A tryptophan sits on a loop near the very end of the target chain, beside an arginine, at a site otherwise rich in acidic side chains. The target is the ferredoxin subunit of a biphenyl dioxygenase system from Pseudomonadota, and the binder is an 89-residue helical miniprotein. All structures and effects on binding here come from computation, not laboratory measurement.

Target sequence: MSDWVDVAAIGDFPAGAVRSVEVDGAQVAVFNVDGTCYAIEDICPHDGGILTGGVVEGDVVVCPRHGARFCIRTGKVLAPPAYEDVVAFPVRIEAGVVQVRDDRWD

Starting binder: SDEETLEMMREVIGEENMELVEELRERSEAKFRELLNLFVDVMRDALRHHHHHHHHLREMFHGLSEEERERVKRMGQKHTLKRLRKLLA

A model of the two together, with the target as the first chain:
């Protein structure tokens, strides 16, 4: 089966929290958006910059380098200068721990 | 080419595991091909944001910094070995 990677205890990961974690070599940004956790690739496809640290406006993250926008829930690109989506990853809460997995290679 | 792919696979998963890949090939060409295709797909994804000037995976892989190469290697190792074990089972 899968290799779920721990992100944080849910009590340490309230609404508005963000963590960057490595999942099997991929860098993944995990967000708590109003009580629901989402995970997307933590690399902006425009220039390879890290997305965590950018402004979060609701369910949108803004790349800190050049302002590309991505939907946190889906990874969809929303505004230039990026023109490609980022990968979205499944998230679950198991025994009070937020976990993420790279399910692309099952 | 298959030769370039296998050379890169050896670099990523190591000689000991390449012996298992050869065993898989002896058992089933189809399963061996499945493994190769998976490895290529994983590496293409891991490398997709680097060195737009290079069109060969092996060149892209060798052009990475040591830190980036280790990250890509971990990704390639993890998913390739997981599939290899499944195919040999």
């Amino acid at each position: 089966m899968s290799d779920w990677v721990d992100v944080a205890a849910i009590g340490d990961f309230p609404a508005g929290a963000v963590r960057s974690v490595e999942v099997d070599g991929a860098q993944v940004a995990v967000f708590n958006v109003d009580g629901t956790c989402y995970a997307i690739e933590d690399i902006c496809p425009h220039d390879g910059g890290i997305l965590t640290g950018g402004v979060v406006e609701g369910d949108v993250v803004v790349c800190p380098r050049h302002g590309a926008r991505f939907c946190i829930r889906t990874g969809k690109v929303l505004a230039p200068p990026a023109y490609e989506d980022v990968v979205a990853f499944p998230v679950r809460i198991e025994a009070g721990v937020v976990q993420v997995r790279d399910d692309r290679w099952d | 080419s298959d030769e370039e792919t296998l050379e890169m696979m050896r670099e990523v998963i190591g000689e000991e595991n390449m012996e298992l890949v050869e065993e898989l090939r002896e058992r089933s060409e189809a399963k061996f091909r499945e493994l190769l295709n998976l490895f290529v797909d994983v590496m293409r994804d891991a490398l997709r944001h680097h060195h737009h000037h290079h069109h060969h995976l092996r060149e892209m892989f060798h052009g990475l910094s040591e830190e980036e190469r280790e990250r890509v290697k971990r990704m390639g190792q993890k998913h390739t070995l997981k599939r290899l074990r499944k195919l040999l089972a």

The binder meets the target mainly through helix 3, the loop after it, and helix 5. Changes are always to the binder, and each design is compared with the reference, meaning the best design so far.

## Design 1

Do serine in place of His79 and methionine in place of Lys82 raise predicted binding? They don't; they lower it sharply, and no reliable pose emerges. In the reference, His79 in helix 5 rests against target Asp24 and Trp105, while Lys82 only grazes the target's chain ends. Serine may be too short to fill the histidine's space, though the two effects cannot be separated.

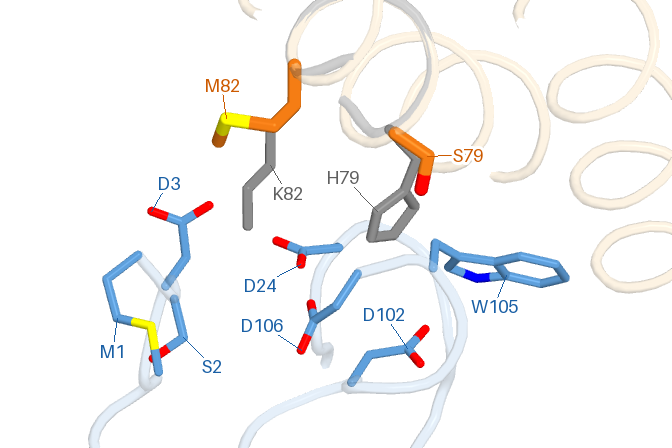
Methionine at 82 and serine at 79, laid onto the earlier pose near target Asp3, Asp24 and Trp105, with old side chains gray, new ones orange and target residues blue. Throughout, dashed lines are the polar contacts of just the one model drawn; a bond that most other predictions lack is treated as absent in the text.

## Design 2

With serine in place of Asp41, glutamate in place of Lys78 and phenylalanine in place of Arg83, does the binder retain less predicted affinity? Yes, far less, and its placement becomes uncertain. Binder Asp41 lay against target Trp105, Lys78 formed salt bridges with target Asp3 and Asp24, and Arg83 hydrogen-bonded to the target's terminal backbone. Glutamate probably repels those aspartates, and phenylalanine cannot donate the hydrogen bonds.

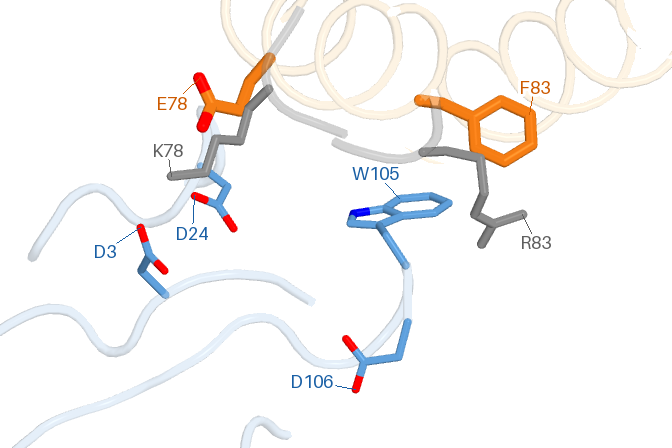
Glutamate at 78 and phenylalanine at 83, with target Asp3, Asp24, Trp105 and Asp106.

## Design 3

Would you expect glutamine in place of Asp41 and alanine in place of Lys82 to loosen the binder's hold? No, the modelled hold is about the same, and the reference stays. Gln41 only brushes target Trp105, but binder Leu38 now packs against that ring. Alanine gives up the lysine's faint contacts, suggesting that position 82 contributes little in this pose.

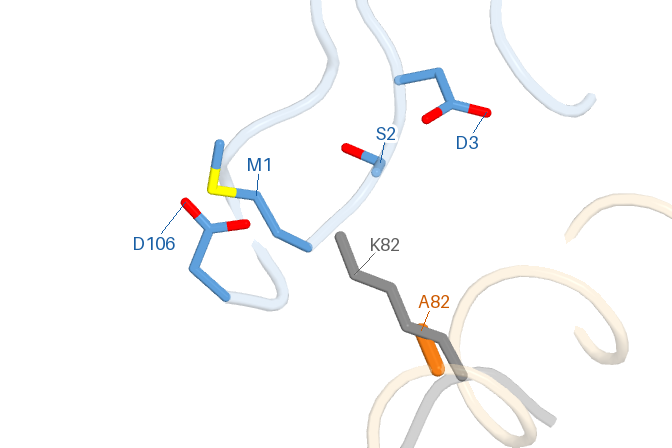
Alanine at 82, with target Met1, Ser2, Asp3 and Asp106.

## Design 4

Can you say whether glutamate in place of Asp41 and phenylalanine in place of His49 raise binding? They do, by prediction, and both are carried into a new reference. Phe49, in the loop after helix 3, covers target Ile43 and Pro45 as histidine did, and a less polar ring plausibly suits these hydrophobic partners. Binder Glu41 only skims target Trp105, while His79 gains contact with target Asp102. Neither change is tested alone.

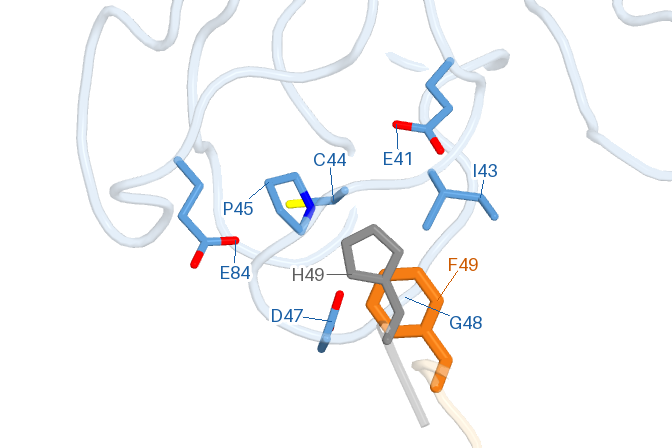
Phenylalanine at 49, with target residues including Ile43 and Pro45.

## Design 5

Is less affinity predicted with glutamine in place of Glu41, isoleucine in place of Val42 and methionine in place of Phe49? Yes, less. Binder positions 41 and 42 meet target Trp105 much as before, but Met49 keeps target Ile43 and loses Pro45. A flexible chain may cover proline less well than a flat ring. Helix 5 also loses contacts, including the salt bridge from Lys78 to target Asp3.

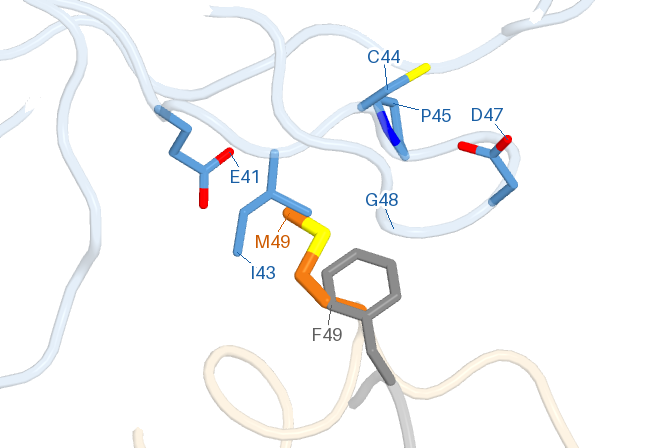
Methionine at 49, with target residues including Ile43 and Pro45.

## Design 6

Should arginine in place of Leu38 and tryptophan in place of Phe49 loosen the hold? Yes, it loosens in the model. Arg38 keeps leucine's packing on target Trp105 and adds a hydrogen bond to its backbone, but binder Arg83 loses its own bond there. Trp49 reaches target Ile43 without Pro45, so the larger ring may fit poorly. Binder Lys78 also parts from target Asp3.

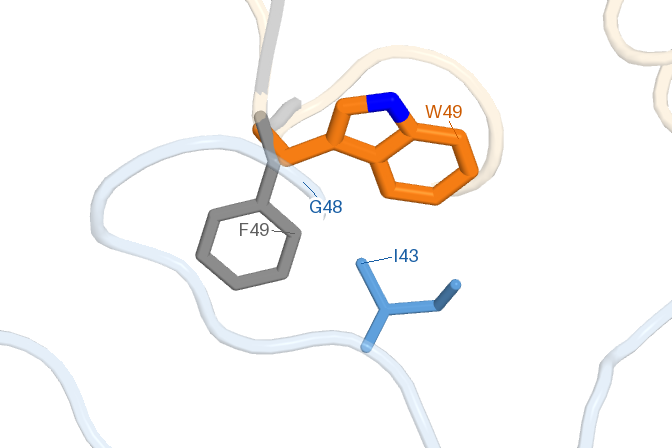
Tryptophan at 49 near target Ile43 and Gly48, with the old binder laid onto the new pose.

## Design 7

Does predicted binding rise with histidine in place of Asp45, leucine in place of Met75 and glutamine in place of His79? It does, greatly, and this design becomes the reference. Binder Asp45 formed a salt bridge with target Arg104 but sat close to the like charge of target Glu41. His45 hydrogen-bonds to Arg104 and packs on both it and Trp105, presumably without that repulsion. Leu75 leaves target Trp105 and lies on Gly25 and Ala26. Gln79 stays on Trp105 and trades a hydrogen bond to target Asp102 for one to the backbone of Asp24.

The pose shifts too, bringing binder Lys82 into a salt bridge with target Asp24 and Phe49 against target Glu84, while Lys78 loses its bridge to target Asp3. The credit belongs to the changes as a group.

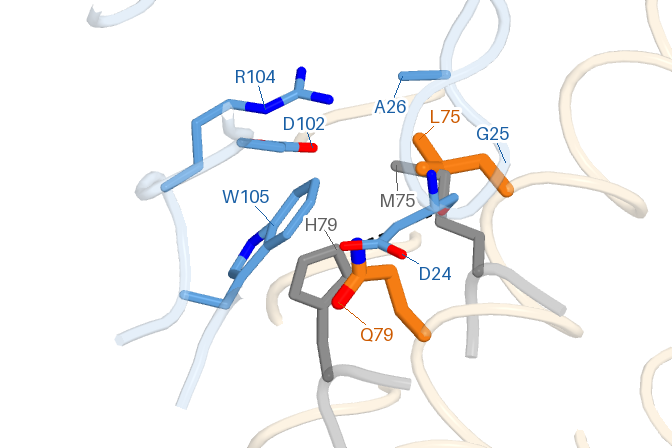
Leucine at 75 and glutamine at 79, with target residues including Asp24, Gly25, Ala26 and Trp105.

## Design 8

Does a design with arginine in place of each of His45, Leu75 and Lys78 retain less affinity? Yes, far less is predicted, with no trustworthy pose. Arg45 would bring positive charge up to target Arg104, and Arg75 would put a long, charged chain where leucine lies against target Gly25 and Ala26. Either could outweigh any attraction to the acidic surface.

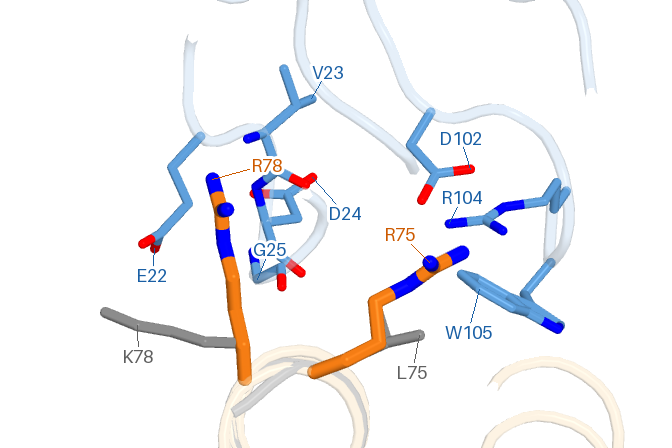
Arginines at 75 and 78, laid onto the earlier pose near target Glu22, Asp24 and Gly25.

## Design 9

Would you expect glycine in place of His54 and proline in place of Glu66 to weaken the hold? No, the computed hold is essentially unchanged, and neither change is kept. Position 54 lies in a loop and position 66 early in helix 5. Neither makes lasting contact with the target, before or after.

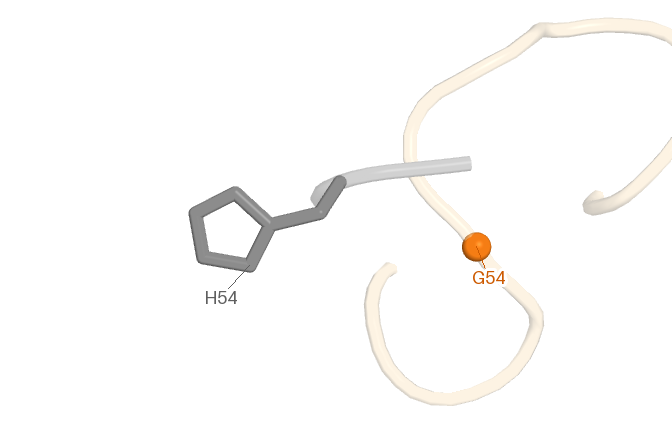
Glycine at 54, with the old binder laid onto the new pose and no target residue close enough to draw.

## Design 10

Does isoleucine in place of each of Leu38, Val42 and Lys82 raise binding? It doesn't; predicted binding falls steeply, and the model cannot settle on a pose. Leu38 and Val42 both lay against target Trp105, where altered shapes may fit badly. Lys82, dispensable in design 3, forms salt bridges with target Asp3 and Asp24 in the current reference, and isoleucine cannot replace them.

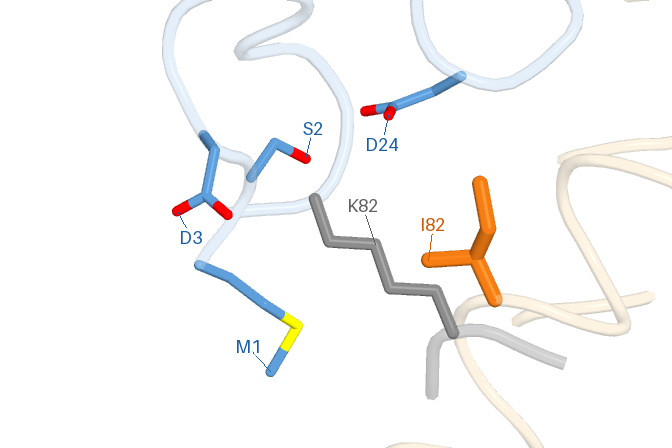
Isoleucine at 82, with target Met1, Ser2, Asp3 and Asp24.

## Design 11

With tyrosine in place of Val42 and threonine in place of Arg71, is less affinity retained? Yes, much less by prediction, and the pose is unreliable. Tyrosine may crowd target Trp105 where the small valine fitted. Threonine is probably too short to copy Arg71, which reaches from helix 5 to pack on target Ile43 and hydrogen-bond to the backbone of Gly48.

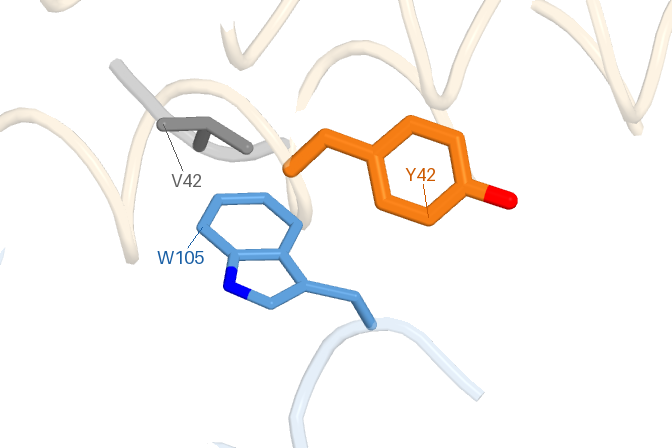
Tyrosine at 42, with target Trp105.

## Design 12

Would tyrosine in place of Arg71 and serine in place of Lys82 loosen the hold? Yes, the modelled hold loosens greatly. Tyr71 rests on target Gln27, abandoning Ile43 and the Gly48 backbone. Ser82 has no lasting contact, so the bridges to target Asp3 and Asp24 disappear. Both long, basic side chains seem useful here, although their shares of the loss are unknown.

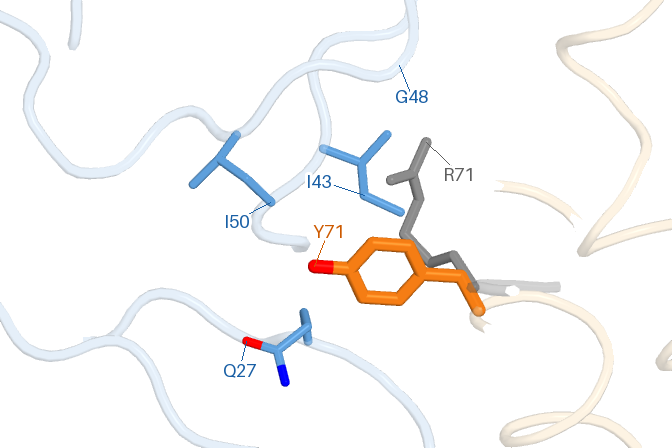
Tyrosine at 71, with target Gln27, Ile43, Gly48 and Ile50.

## Design 13

Can you say whether phenylalanine in place of both Leu38 and Lys78, with lysine in place of Arg74, raises binding? It doesn't; it lowers predicted binding. Locally, much is preserved: Phe38 packs on target Trp105, Lys74 keeps the salt bridge to target Glu22, and Phe78 lies on target Asp24 and Gly25. However, binder Lys82 loses its salt bridges and Arg83 its bond to the target's Trp105 backbone. Those indirect losses may outweigh new contacts, such as binder Arg71 against target Ile50.

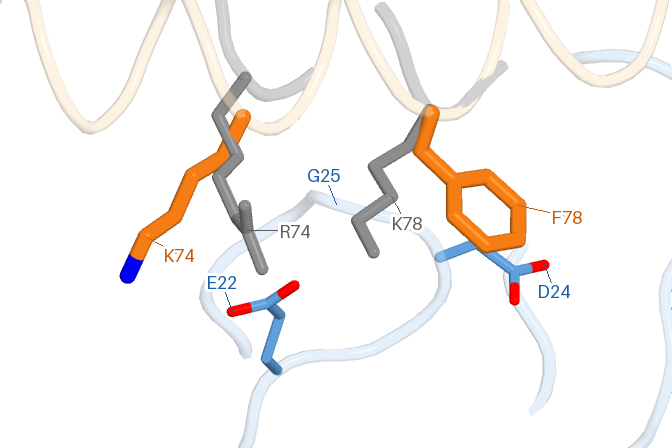
Phenylalanine at 78 and lysine at 74, with target Glu22, Asp24 and Gly25.

## Design 14

Does the binder retain less affinity with arginine in place of both His45 and Lys78, and glutamate in place of Arg71? Yes, far less is predicted, and no dependable pose is found. Arg45 again risks repelling target Arg104, and glutamate cannot donate Arg71's hydrogen bond to the target's Gly48 backbone. Arg78 appears only alongside Arg45, so its own effect remains unknown.

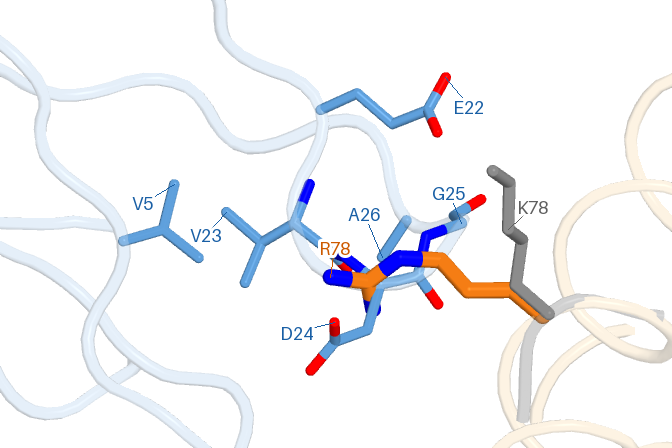
Arginine at 78, laid onto the earlier pose near target Glu22, Asp24 and Gly25.

## Design 15

Would you expect tyrosine in place of His45, glutamine in place of Leu75 and histidine in place of Gln79 to loosen the hold? Yes, it loosens markedly in the model. Tyr45 keeps target Arg104 and Trp105 and adds target Glu41 and Val87. Gln75 puts a polar group on target Gly25 and Ala26, while His79 swaps the target's Asp24 backbone bond for one to Asp102. These helix 5 changes may be costly, and binder Phe49 also leaves target Glu84.

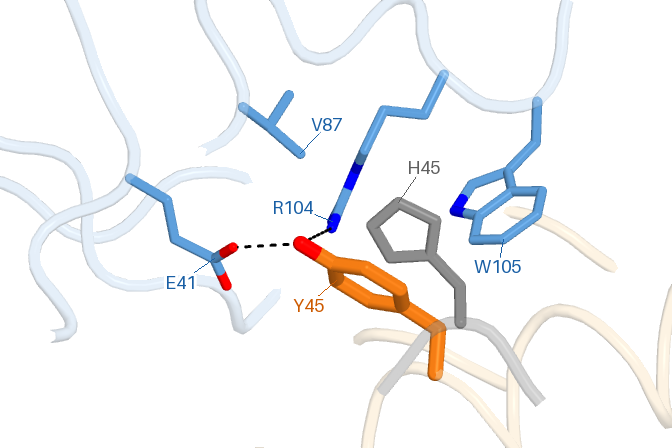
Tyrosine at 45, with target Glu41, Val87, Arg104 and Trp105.

## Design 16

Do valine in place of Asp2 and alanine in place of Arg44 raise predicted binding? They don't; they lower it. Neither position, in helix 1 and helix 3 respectively, touches the target steadily before or after. The contacts do not explain this result.

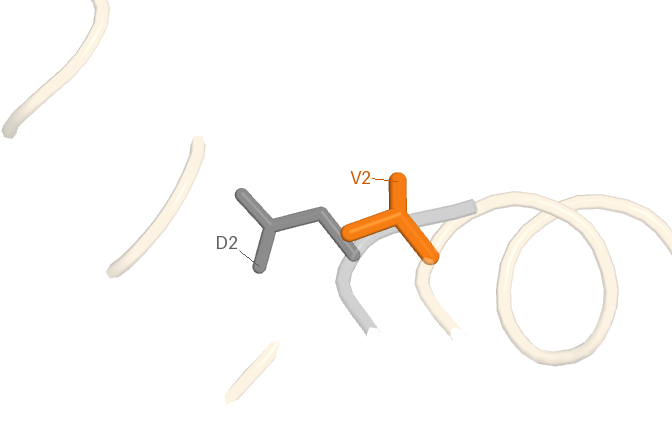
Valine at 2, with no target residue close enough to draw.

## Design 17

Is less affinity expected with isoleucine in place of Leu38, tryptophan in place of Phe49 and valine in place of Gln79? Yes, far less. Ile38 and Val79 still pack on target Trp105, but valine's side chain cannot hydrogen-bond to the target's Asp24 backbone. Trp49 trades target Pro45 and Glu84 for Ile43, echoing design 6. Binder His45 gains a bond to target Glu41 but stops packing on Arg104.

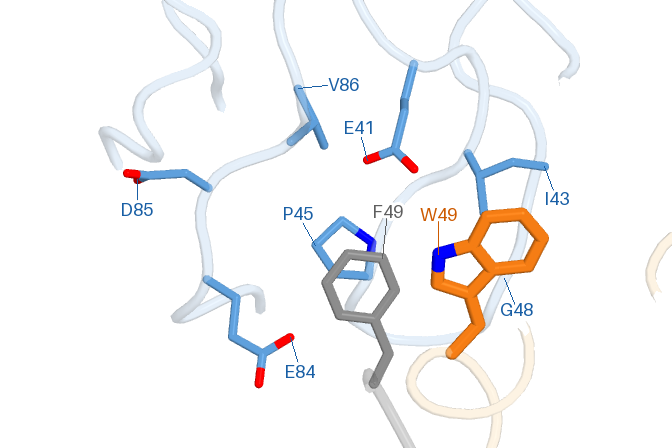
Tryptophan at 49, with target residues including Ile43, Pro45 and Glu84.

## Design 18

Should tyrosine in place of His45 and serine in place of His56 loosen the hold? Yes, the predicted hold is looser. Loop position 56 stays clear of the target. Tyr45 retains target Arg104 and Trp105, hydrogen-bonds to target Glu41 and reaches Val87, so the contacts offer no clear reason for the decline. The milder loss than in design 15 hints that the changes at 75 and 79 mattered there.

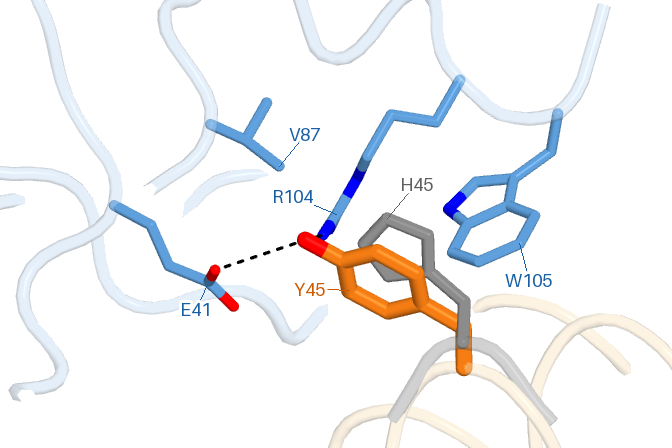
Tyrosine at 45, alongside target Glu41, Val87, Arg104 and Trp105.

## Design 19

Does binding rise with leucine in place of Val42, tyrosine in place of Arg48 and lysine in place of Arg83? It doesn't; predicted binding drops sharply, leaving the pose undetermined. Tyrosine removes Arg48's salt bridge to target Glu41, even though it also removes a like charge near target Arg104. Leucine may crowd target Trp105, and lysine may not reproduce Arg83's bond to that residue's backbone.

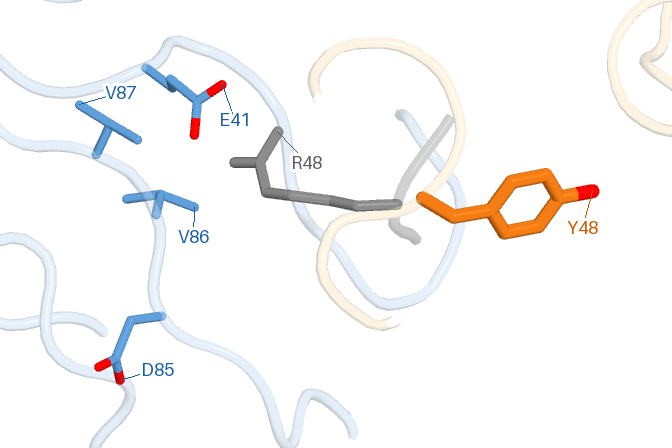
Tyrosine at 48, laid onto the earlier pose near target Glu41, Asp85, Val86 and Val87.

## What this target wants

The best design overall is design 7, with a confidently modelled interface and far better predicted binding than the start. It carries Glu41, His45, Phe49, Leu75 and Gln79.

Final binder: SDEETLEMMREVIGEENMELVEELRERSEAKFRELLNLFVEVMRHALRFHHHHHHHLREMFHGLSEEERERVKRLGQKQTLKRLRKLLA

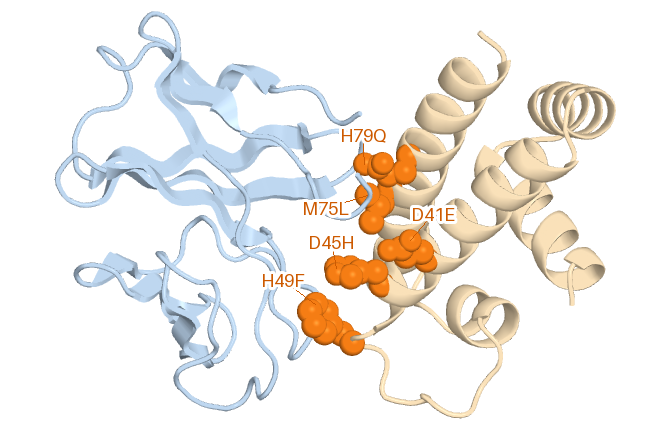
The final complex, with the target pale blue, the binder pale orange and side chains that differ from the start as orange spheres.

The predictions favor surrounding target Trp105 with binder Leu38, Glu41, Val42, His45 and Gln79. Histidine at 45 also engages target Arg104, and glutamine at 79 hydrogen-bonds to the target's Asp24 backbone. They favor phenylalanine at 49 against target Pro45, and a compact hydrophobic leucine at 75 over target Gly25 and Ala26.

Around this core, they favor long, basic binder side chains. Arg48 pairs with target Glu41, Arg74 with target Glu22, and Lys82 with target Asp3 and Asp24, while Lys78 lies along target Asp24 and Gly25. Arg71 and Arg83 hydrogen-bond to the target's backbone at Gly48 and Trp105, respectively.

They weigh against anything larger than valine at 42, arginine or tyrosine at 45, methionine or tryptophan at 49, polar side chains at 75, short ones at 79, and removing the basic anchors. Because every design combines changes, these preferences are inferences about individual positions, and all await experiment.